# Side-chain replacements in a nanobody against a Streptomyces major tail protein

An acidic surface built largely from loops poses a chemical problem: its carboxylates and exposed backbone are well solvated, and a binder must compensate for the water it displaces. The Streptomyces major tail protein presented such a site to a nanobody. All structures and binding effects described here were computed, not measured.

Target: MATETHAFVDWTSRDSDQRATGAMDGRTVTVRGPLRETDLNEEYTGFGTSSFDPSLPTSDAIELKSKPENPEFTVDFGAEVHDAVFYLGSLGSILTLPVDTVATKLSGDQDFTVENNNVVVGVAKNATATAPSDSNGSVRISRPTPFRSITFNLKPNAAIEEDGVMLQIGG

Starting nanobody: EVQLVESGGGLVQPGGSLRLSCAASGGTRFYSWSGWFRQAPGKEREFVAAIRKYSRLTAYADSVKGRFTISADNSKNTAYLQMNSLKPEDTAVYYCAKAQLGVWLDWGQGTLVTVSS

Modelled complex:
Amino acid sequence: MATETHAFVDWTSRDSDQRATGAMDGRTVTVRGPLRETDLNEEYTGFGTSSFDPSLPTSDAIELKSKPENPEFTVDFGAEVHDAVFYLGSLGSILTLPVDTVATKLSGDQDFTVENNNVVVGVAKNATATAPSDSNGSVRISRPTPFRSITFNLKPNAAIEEDGVMLQIGG
Amino acid sequence: EVQLVESGGGLVQPGGSLRLSCAASGGTRFYSWSGWFRQAPGKEREFVAAIRKYSRLTAYADSVKGRFTISADNSKNTAYLQMNSLKPEDTAVYYCAKAQLGVWLDWGQGTLVTVSS
Repeated sequence: MATETHAFVDWTSRDSDQRATGAMDGRTVTVRGPLRETDLNEEYTGFGTSSFDPSLPTSDAIELKSKPENPEFTVDFGAEVHDAVFYLGSLGSILTLPVDTVATKLSGDQDFTVENNNVVVGVAKNATATAPSDSNGSVRISRPTPFRSITFNLKPNAAIEEDGVMLQIGG
Repeated sequence: EVQLVESGGGLVQPGGSLRLSCAASGGTRFYSWSGWFRQAPGKEREFVAAIRKYSRLTAYADSVKGRFTISADNSKNTAYLQMNSLKPEDTAVYYCAKAQLGVWLDWGQGTLVTVSS
């Protein structure tokens, strides 16, 4: 077996429209919640830019359905962790973590922000002759005590029916 | 290599209609927007319309509002431009484009629309 350690989850399966599975540091990581049918190998070149520190492989991510109903997602890290990093691509949405959670911006566009310690805010933008980009960035997620899982809710930051948000997770 | 291919161009009389299609092939790439641009002879390429993936959020140039409608079929990775009430000044090569990261990243080779009597 290779002894290679990945800085990010290696997404290995999109099990259903509600669940994806990957691996990190020999542990099984799962995400539950509404997912797009995006191929795990679909390229998002934004991950390779300086909006992410470190920059990421441009594939191997999952796409979340952000809806006005503010659906809940659950990440299970497969073991207790002290913190985690969420890498969020094309965030035109508001991601809300539990109230006892601190999200710290590590990288991202000027309009990728954190409010009230636990709310990660991206901006959905209208097209022009210059193609606008929704927000890109990364946050470290910390809680007062070690945690095996975390929930969050995700809804568009605009009057739109749905936003697709690319997610990669690191530690 | 992703390739964008337009179709549906042609000759039409003033007041007529055409529907343009833009299909992507040759790879998979996430795009946040699909759009249409046009270029008349001797003029700079200009924005016509755009639609955001997974939503009904659209944008149009003032010159086409009310006459043109952009749409998308995400399951077929295809964008459409319905052009109604065409005028001679709509004569141009129409290009589809798809955007990622604030950049119109991939472009088609264009389809000619001619509006004349």

Numbering is sequential along each chain, without an antibody scheme. Replaced residues belong to the binder and their contact partners to the target. Each variant was made from and compared with the working design, the best so far.

## CDR2 and CDR3

R56K+Q100L+L101M altered CDR2 Arg56, which formed a salt bridge with target Glu161, and two CDR3 residues. Gln100 packed against Tyr44 and hydrogen-bonded to Thr45, while Leu101 lay against Thr45 and Gly46. With these replacements, predicted affinity fell. No reliable pose emerged, and the cost could not be assigned to one change.

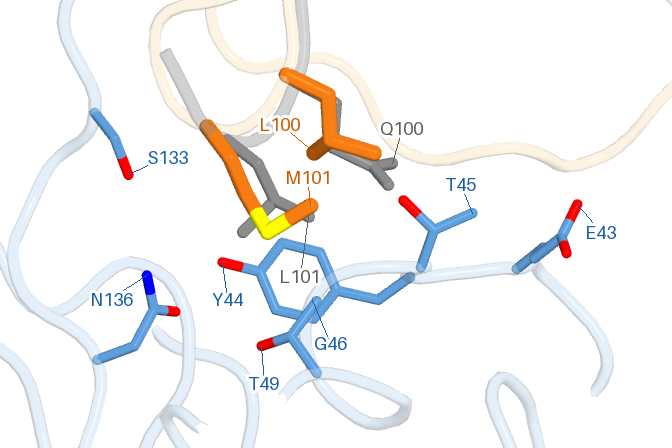
Q100L and L101M, overlaid on the earlier pose near target Tyr44, Thr45 and Gly46, with old side chains gray, new ones orange and target residues blue. Each close-up shows one of several predicted models, with close polar atoms joined by dashes; the text counts only contacts that most of the models share.

Y54L+G102P replaced CDR2 Tyr54, which rested on Arg36 and Glu162, and CDR3 Gly102, which grazed the Thr130–Ser133 loop. This binder was predicted to underperform the working design. Its placement was uncertain; losing the aromatic ring or constraining the backbone with proline may have contributed.

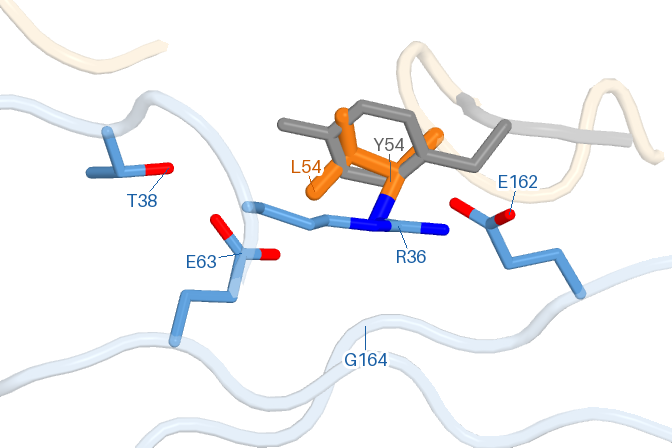
Y54L beside target Arg36, Glu63 and Glu162.

L101V shortened the leucine lying against Thr45 and Gly46. The variant was expected to bind more strongly and became the working design. Valine packed against Tyr44 and Gly46, although binder Lys53 lost its salt bridge to target Glu42. A compact, branched side chain presumably fitted this spot better.

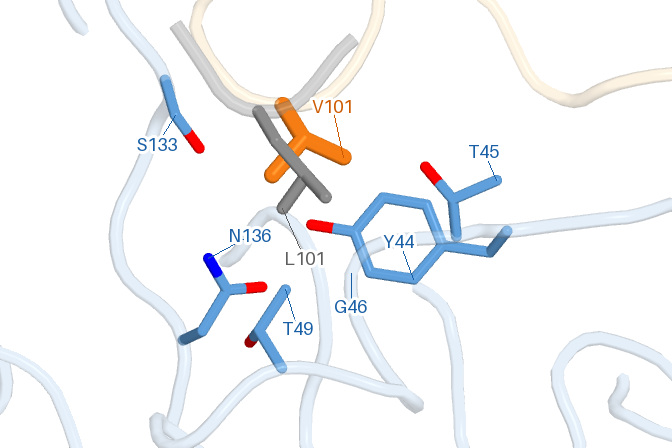
L101V beside target Tyr44, Thr45 and Gly46.

S55G+G102N changed CDR2 Ser55, which touched Ile160, and Gly102, now sharing a backbone hydrogen bond with Ala131. The pair appeared favorable to predicted binding and was carried forward. Asn102 kept that bond, packed against Pro132 and Ser133, and hydrogen-bonded to the Ser133 backbone. Gly55 made little contact, but neighboring binder Tyr54 gained a hydrogen bond to target Glu63. An amide plausibly suited the exposed loop backbone, though neither replacement was tested alone.

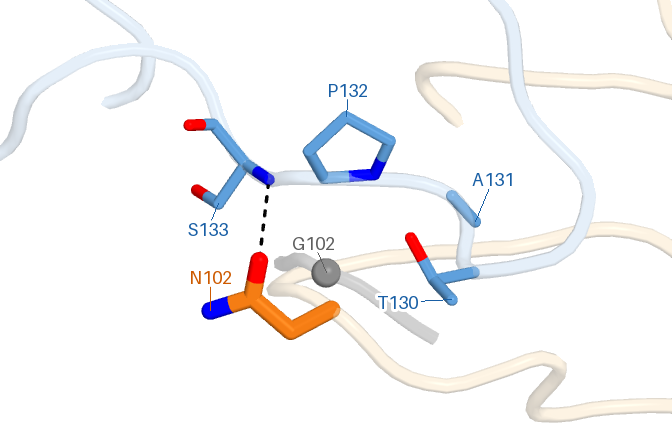
G102N beside target Ala131, Pro132 and Ser133.

## CDR1 and the acidic loops

R29S+G55N replaced CDR1 Arg29, salt-bridged to Glu43, and Gly55, which skimmed Ile160–Glu162. In the model, this variant seemed to bind far less strongly than the working design. It had no dependable pose. Serine could not preserve the ion pair, and asparagine may have strained the CDR2 turn.

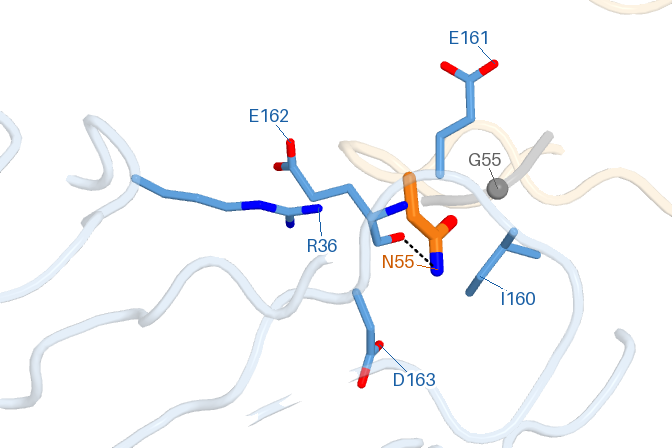
G55N beside target Ile160, Glu161 and Glu162.

T28K+Y54Q+T58S changed CDR1 Thr28, backbone-bonded to Glu43, and CDR2 Thr58, which had no persistent contact. It also replaced Tyr54, which lay against Arg36, Glu63 and Glu162–Gly164. The combination was predicted to give a far poorer binder. No convincing complex resulted, and loss of the broad tyrosine ring was one possible cause.

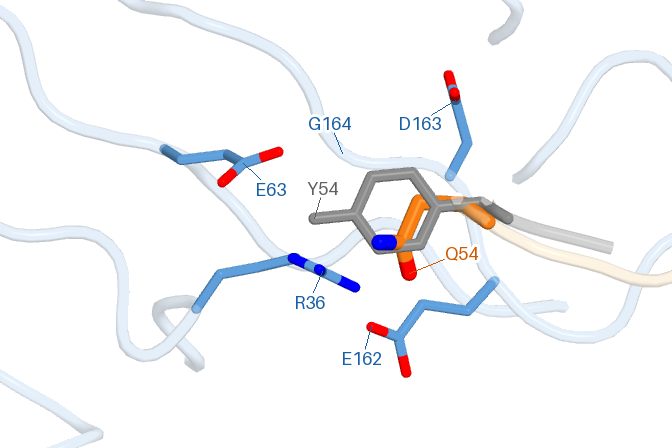
Y54Q beside target Arg36, Glu63 and Asp163.

T28W+R52Y+G55V again altered Thr28 at Glu43 and Gly55 near Ile160, along with CDR2 Arg52, which formed salt bridges with Asp134 and Asp163. Predicted affinity dropped sharply, and the pose was unresolved. Removing a cation from between two carboxylates was probably costly, but the added bulk at the other positions could also have mattered.

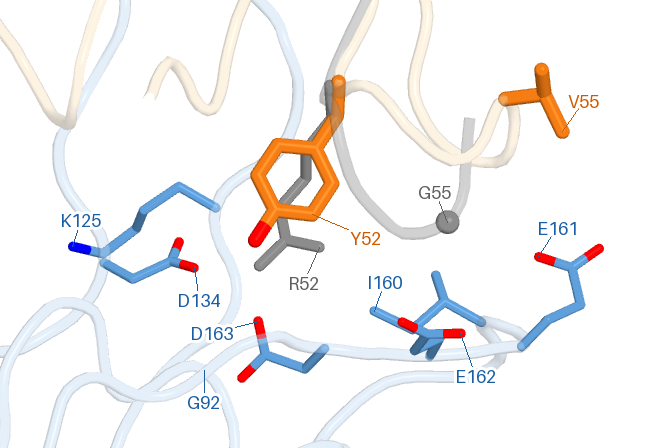
R52Y and G55V, overlaid on the earlier pose near target Asp134, Ile160 and Asp163.

R29H+W33V+N102M replaced Arg29 at Glu43, Asn102 at Ala131–Ser133, and CDR1 Trp33, which covered Asn126, Ala127 and Pro132. This binder was computed to fall far short of the working design. It could not be placed reliably. A full charge, a large ring and a hydrogen-bonding amide had been lost together, so their contributions were inseparable.

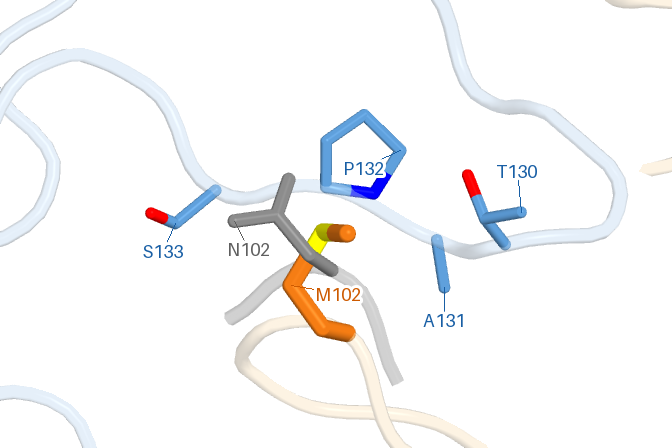
N102M beside target Thr130–Ser133.

## The Tyr44 region and CDR3

F30L replaced CDR1 Phe30, which packed against Glu42, Tyr44, Glu63 and Ser90. The variant was expected to bind on par with the working design and was not adopted. Leucine kept the backbone hydrogen bond to Glu43 and packed against Thr38 and Met166 instead, apparently trading one set of packing contacts for another.

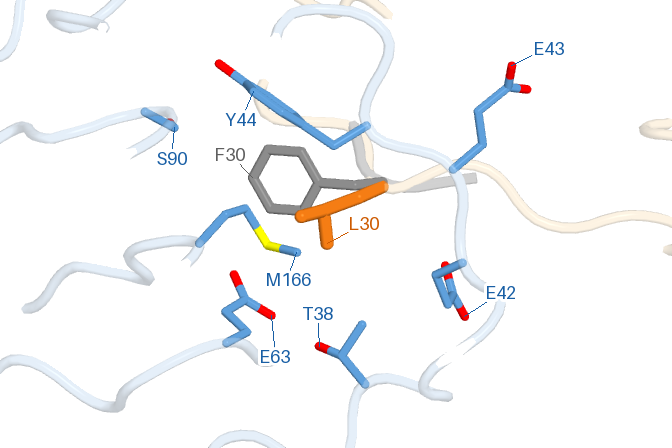
F30L among target Thr38, Glu42, Tyr44 and Met166.

W33L+A59M+V101I altered Trp33 over Asn126, Ala127 and Pro132, CDR2 Ala59 against Ala127, and Val101 against Tyr44 and Gly46. The set appeared highly unfavorable to predicted binding, and no trustworthy pose was obtained. All three positions remained hydrophobic, suggesting that size and shape mattered.

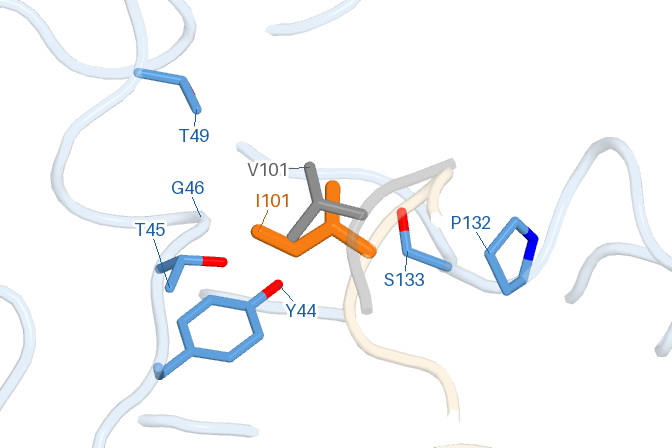
V101I beside target Tyr44, Thr45 and Gly46.

A99G removed a CDR3 methyl group that only brushed Ala131. The variant seemed to bind about as strongly in the model and was set aside. Glycine remained marginal to the interface. Binder Trp104 gained contact with target Thr130, while binder Phe30 and Asn102 lost some contacts, changes that may have offset each other.

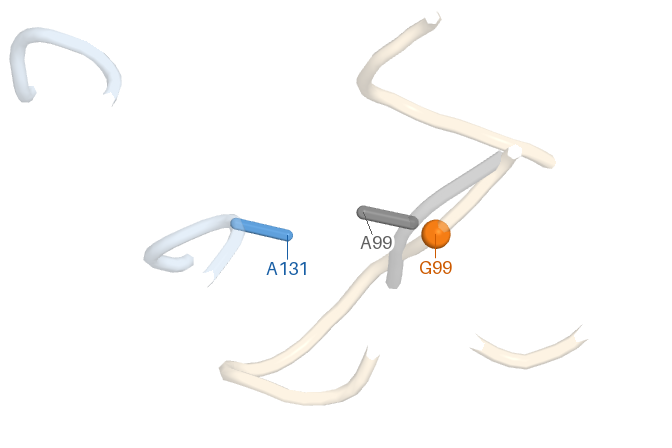
A99G near target Ala131.

Q100G removed a glutamine that packed against Tyr44 and Thr45 and hydrogen-bonded to Thr45 and the Glu43 backbone. It was predicted to give a better binder and was kept. Glycine scarcely reached Thr45, so the contacts did not explain the gain. The glutamine's bonds may not have repaid its desolvation, or glycine may have relaxed the loop.

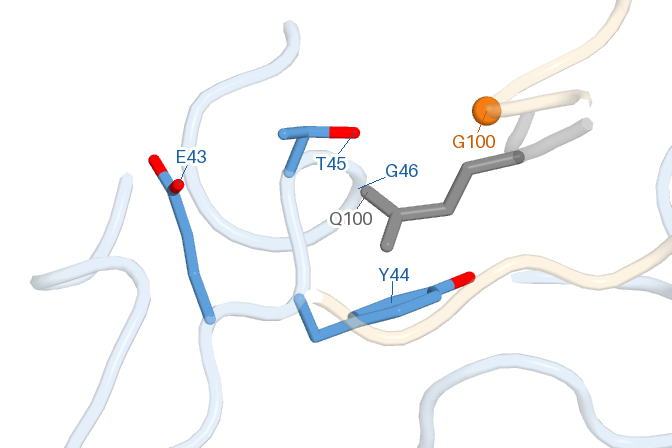
Q100G beside target Glu43, Tyr44 and Thr45.

## Around target Glu42 and Glu63

T28H+F30H+A59V changed Thr28, against Glu42 and Glu43, Phe30, against Glu42, Tyr44, Glu63 and Ser90, and Ala59, against Ala127. Predicted affinity rose, and all three were carried forward. His28 kept the threonine's contacts, and Val59 packed against Asn126. His30 packed against Glu42, Tyr44 and Met166 and hydrogen-bonded to Glu63. Elsewhere, binder Phe37 reached target Ala129, and binder Asn102 gained hydrogen bonds to target Ala131 and Ser133. A polar ring plausibly suited the partly acidic surroundings of position 30, although the gain belonged to the set.

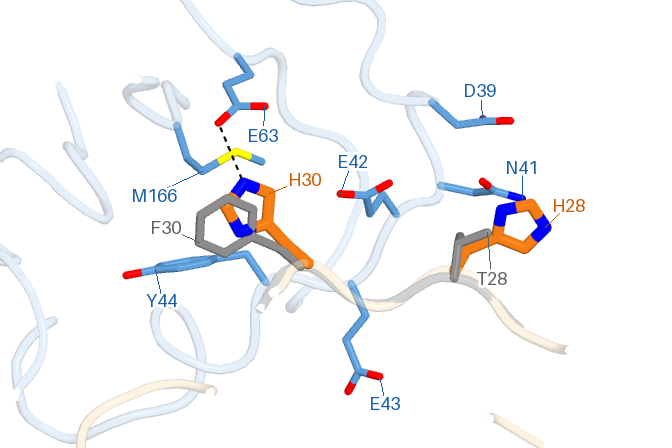
T28H and F30H beside target Glu42, Glu43, Tyr44 and Glu63.

Y54G removed the ring that lay across Arg36 and Glu162–Gly164 and the hydroxyl that bonded to Glu63. This binder was predicted to underperform the working design. Glycine only grazed Arg36 and Glu162. Binder Lys53 formed a salt bridge with target Glu63 but also approached the like-charged Arg36, apparently an inadequate exchange for the tyrosine.

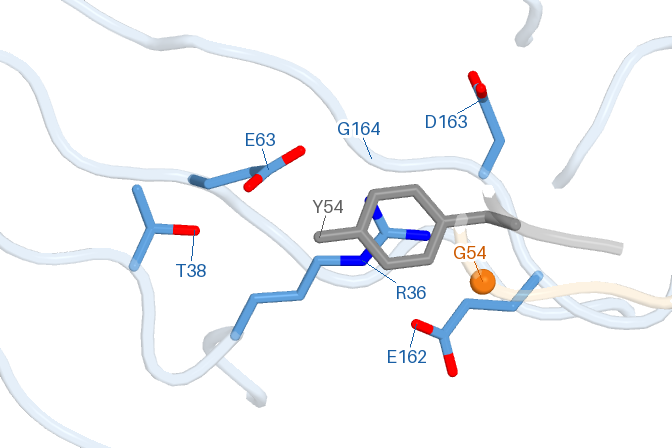
Y54G beside target Arg36, Glu63 and Glu162.

H28T+H30L+S32Q replaced His28 at Glu42, His30 at Tyr44, Glu63 and Met166, and CDR1 Ser32, which had no lasting contact. The variant was expected to show far weaker binding. Gln32 gained hydrogen bonds to Ser90 and Asp134, and Leu30 still packed against Met166. However, Thr28 lost the Glu42 contact, and leucine could not bond to Glu63. These losses, or the cost of accommodating glutamine, may have outweighed the new bonds.

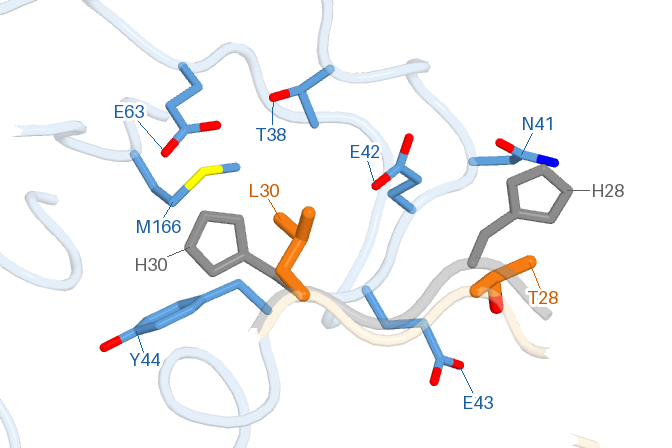
H28T and H30L beside target Thr38, Glu42, Glu43 and Met166.

H30N exchanged only the imidazole that touched Glu42, Tyr44 and Met166 and bonded to Glu63. It appeared highly unfavorable to predicted binding. Asparagine hydrogen-bonded to both Glu42 and Glu63 but no longer reached Met166. Since leucine had matched phenylalanine earlier, the position probably needed packing bulk, which a small amide could not supply.

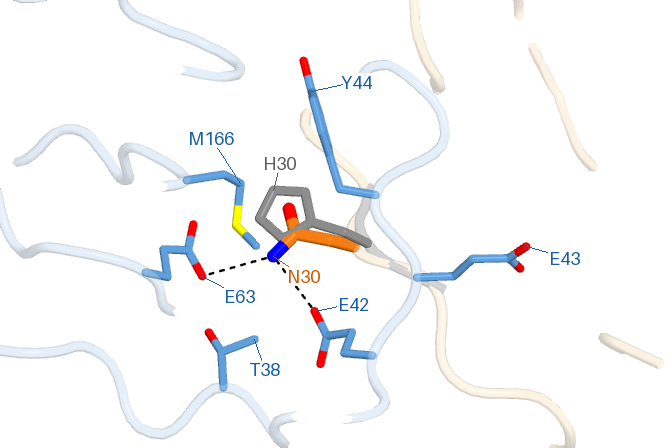
H30N among target Glu42, Tyr44, Glu63 and Met166.

H28T+H30L+A99G replaced His28 at Glu42, His30 at Tyr44, Glu63 and Met166, and Ala99 near Ala131. In the model, this variant seemed to bind far less strongly, and its pose was undetermined. A99G had been neutral in an earlier background, so removal of the histidines was the likelier cause.

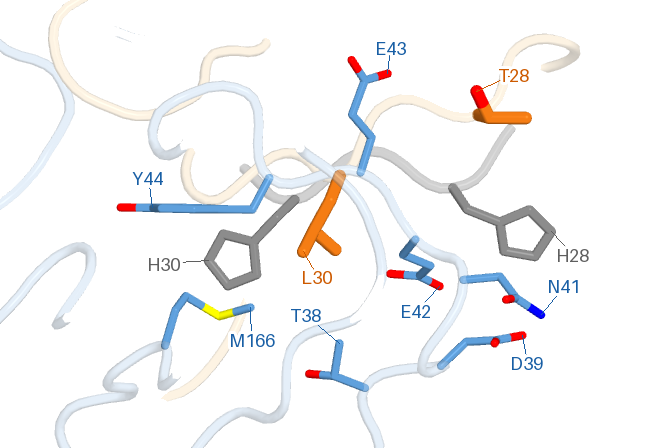
H28T and H30L beside target Glu42, Glu43, Tyr44 and Met166.

## The whole interface

The best design carried T28H+F30H+S55G+A59V+Q100G+L101V+G102N. It had a confidently modelled interface and was predicted to bind far better than the starting nanobody.

Final nanobody: EVQLVESGGGLVQPGGSLRLSCAASGGHRHYSWSGWFRQAPGKEREFVAAIRKYGRLTVYADSVKGRFTISADNSKNTAYLQMNSLKPEDTAVYYCAKAGVNVWLDWGQGTLVTVSS

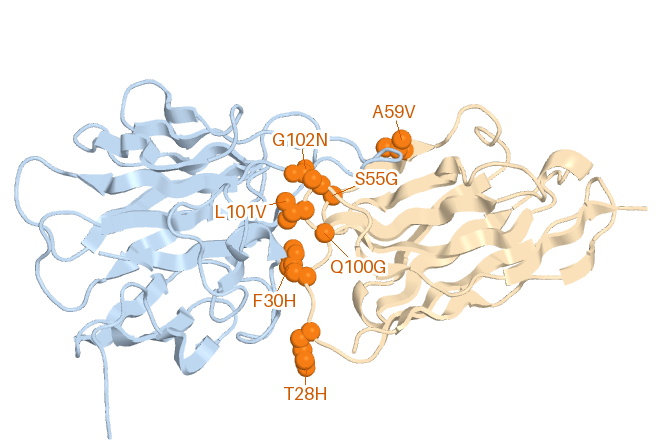
The final complex, with the target pale blue, the binder pale orange and side chains that differ from the start as orange spheres.

The predictions favored rings that both pack and hydrogen-bond near target Glu63, namely binder His30 and Tyr54. In CDR3 they favored glycine at 100 and compact valine at 101, beside target Tyr44–Gly46. His28, Gly55, Val59 and Asn102 were favored only within combinations, with Asn102 bonding to the target's Ala131–Ser133 loop.

Binder cations met the target's carboxylates: Arg29 at Glu43, Arg52 at Asp134 and Asp163, Lys53 at Glu42, and Arg56 at Glu161. Binder Trp33, Phe37, Phe47 and Trp104 covered the target's Asn126–Ala131 stretch. None of these was replaced alone, so their individual importance remained inferred.

The predictions argued against a small amide at position 30, against stripping the ring from position 54, and against combinations that removed the arginines, Trp33 or both histidines. Additional hydrogen bonds did not by themselves improve predicted binding; polar groups appeared most useful on side chains that also fitted the surface.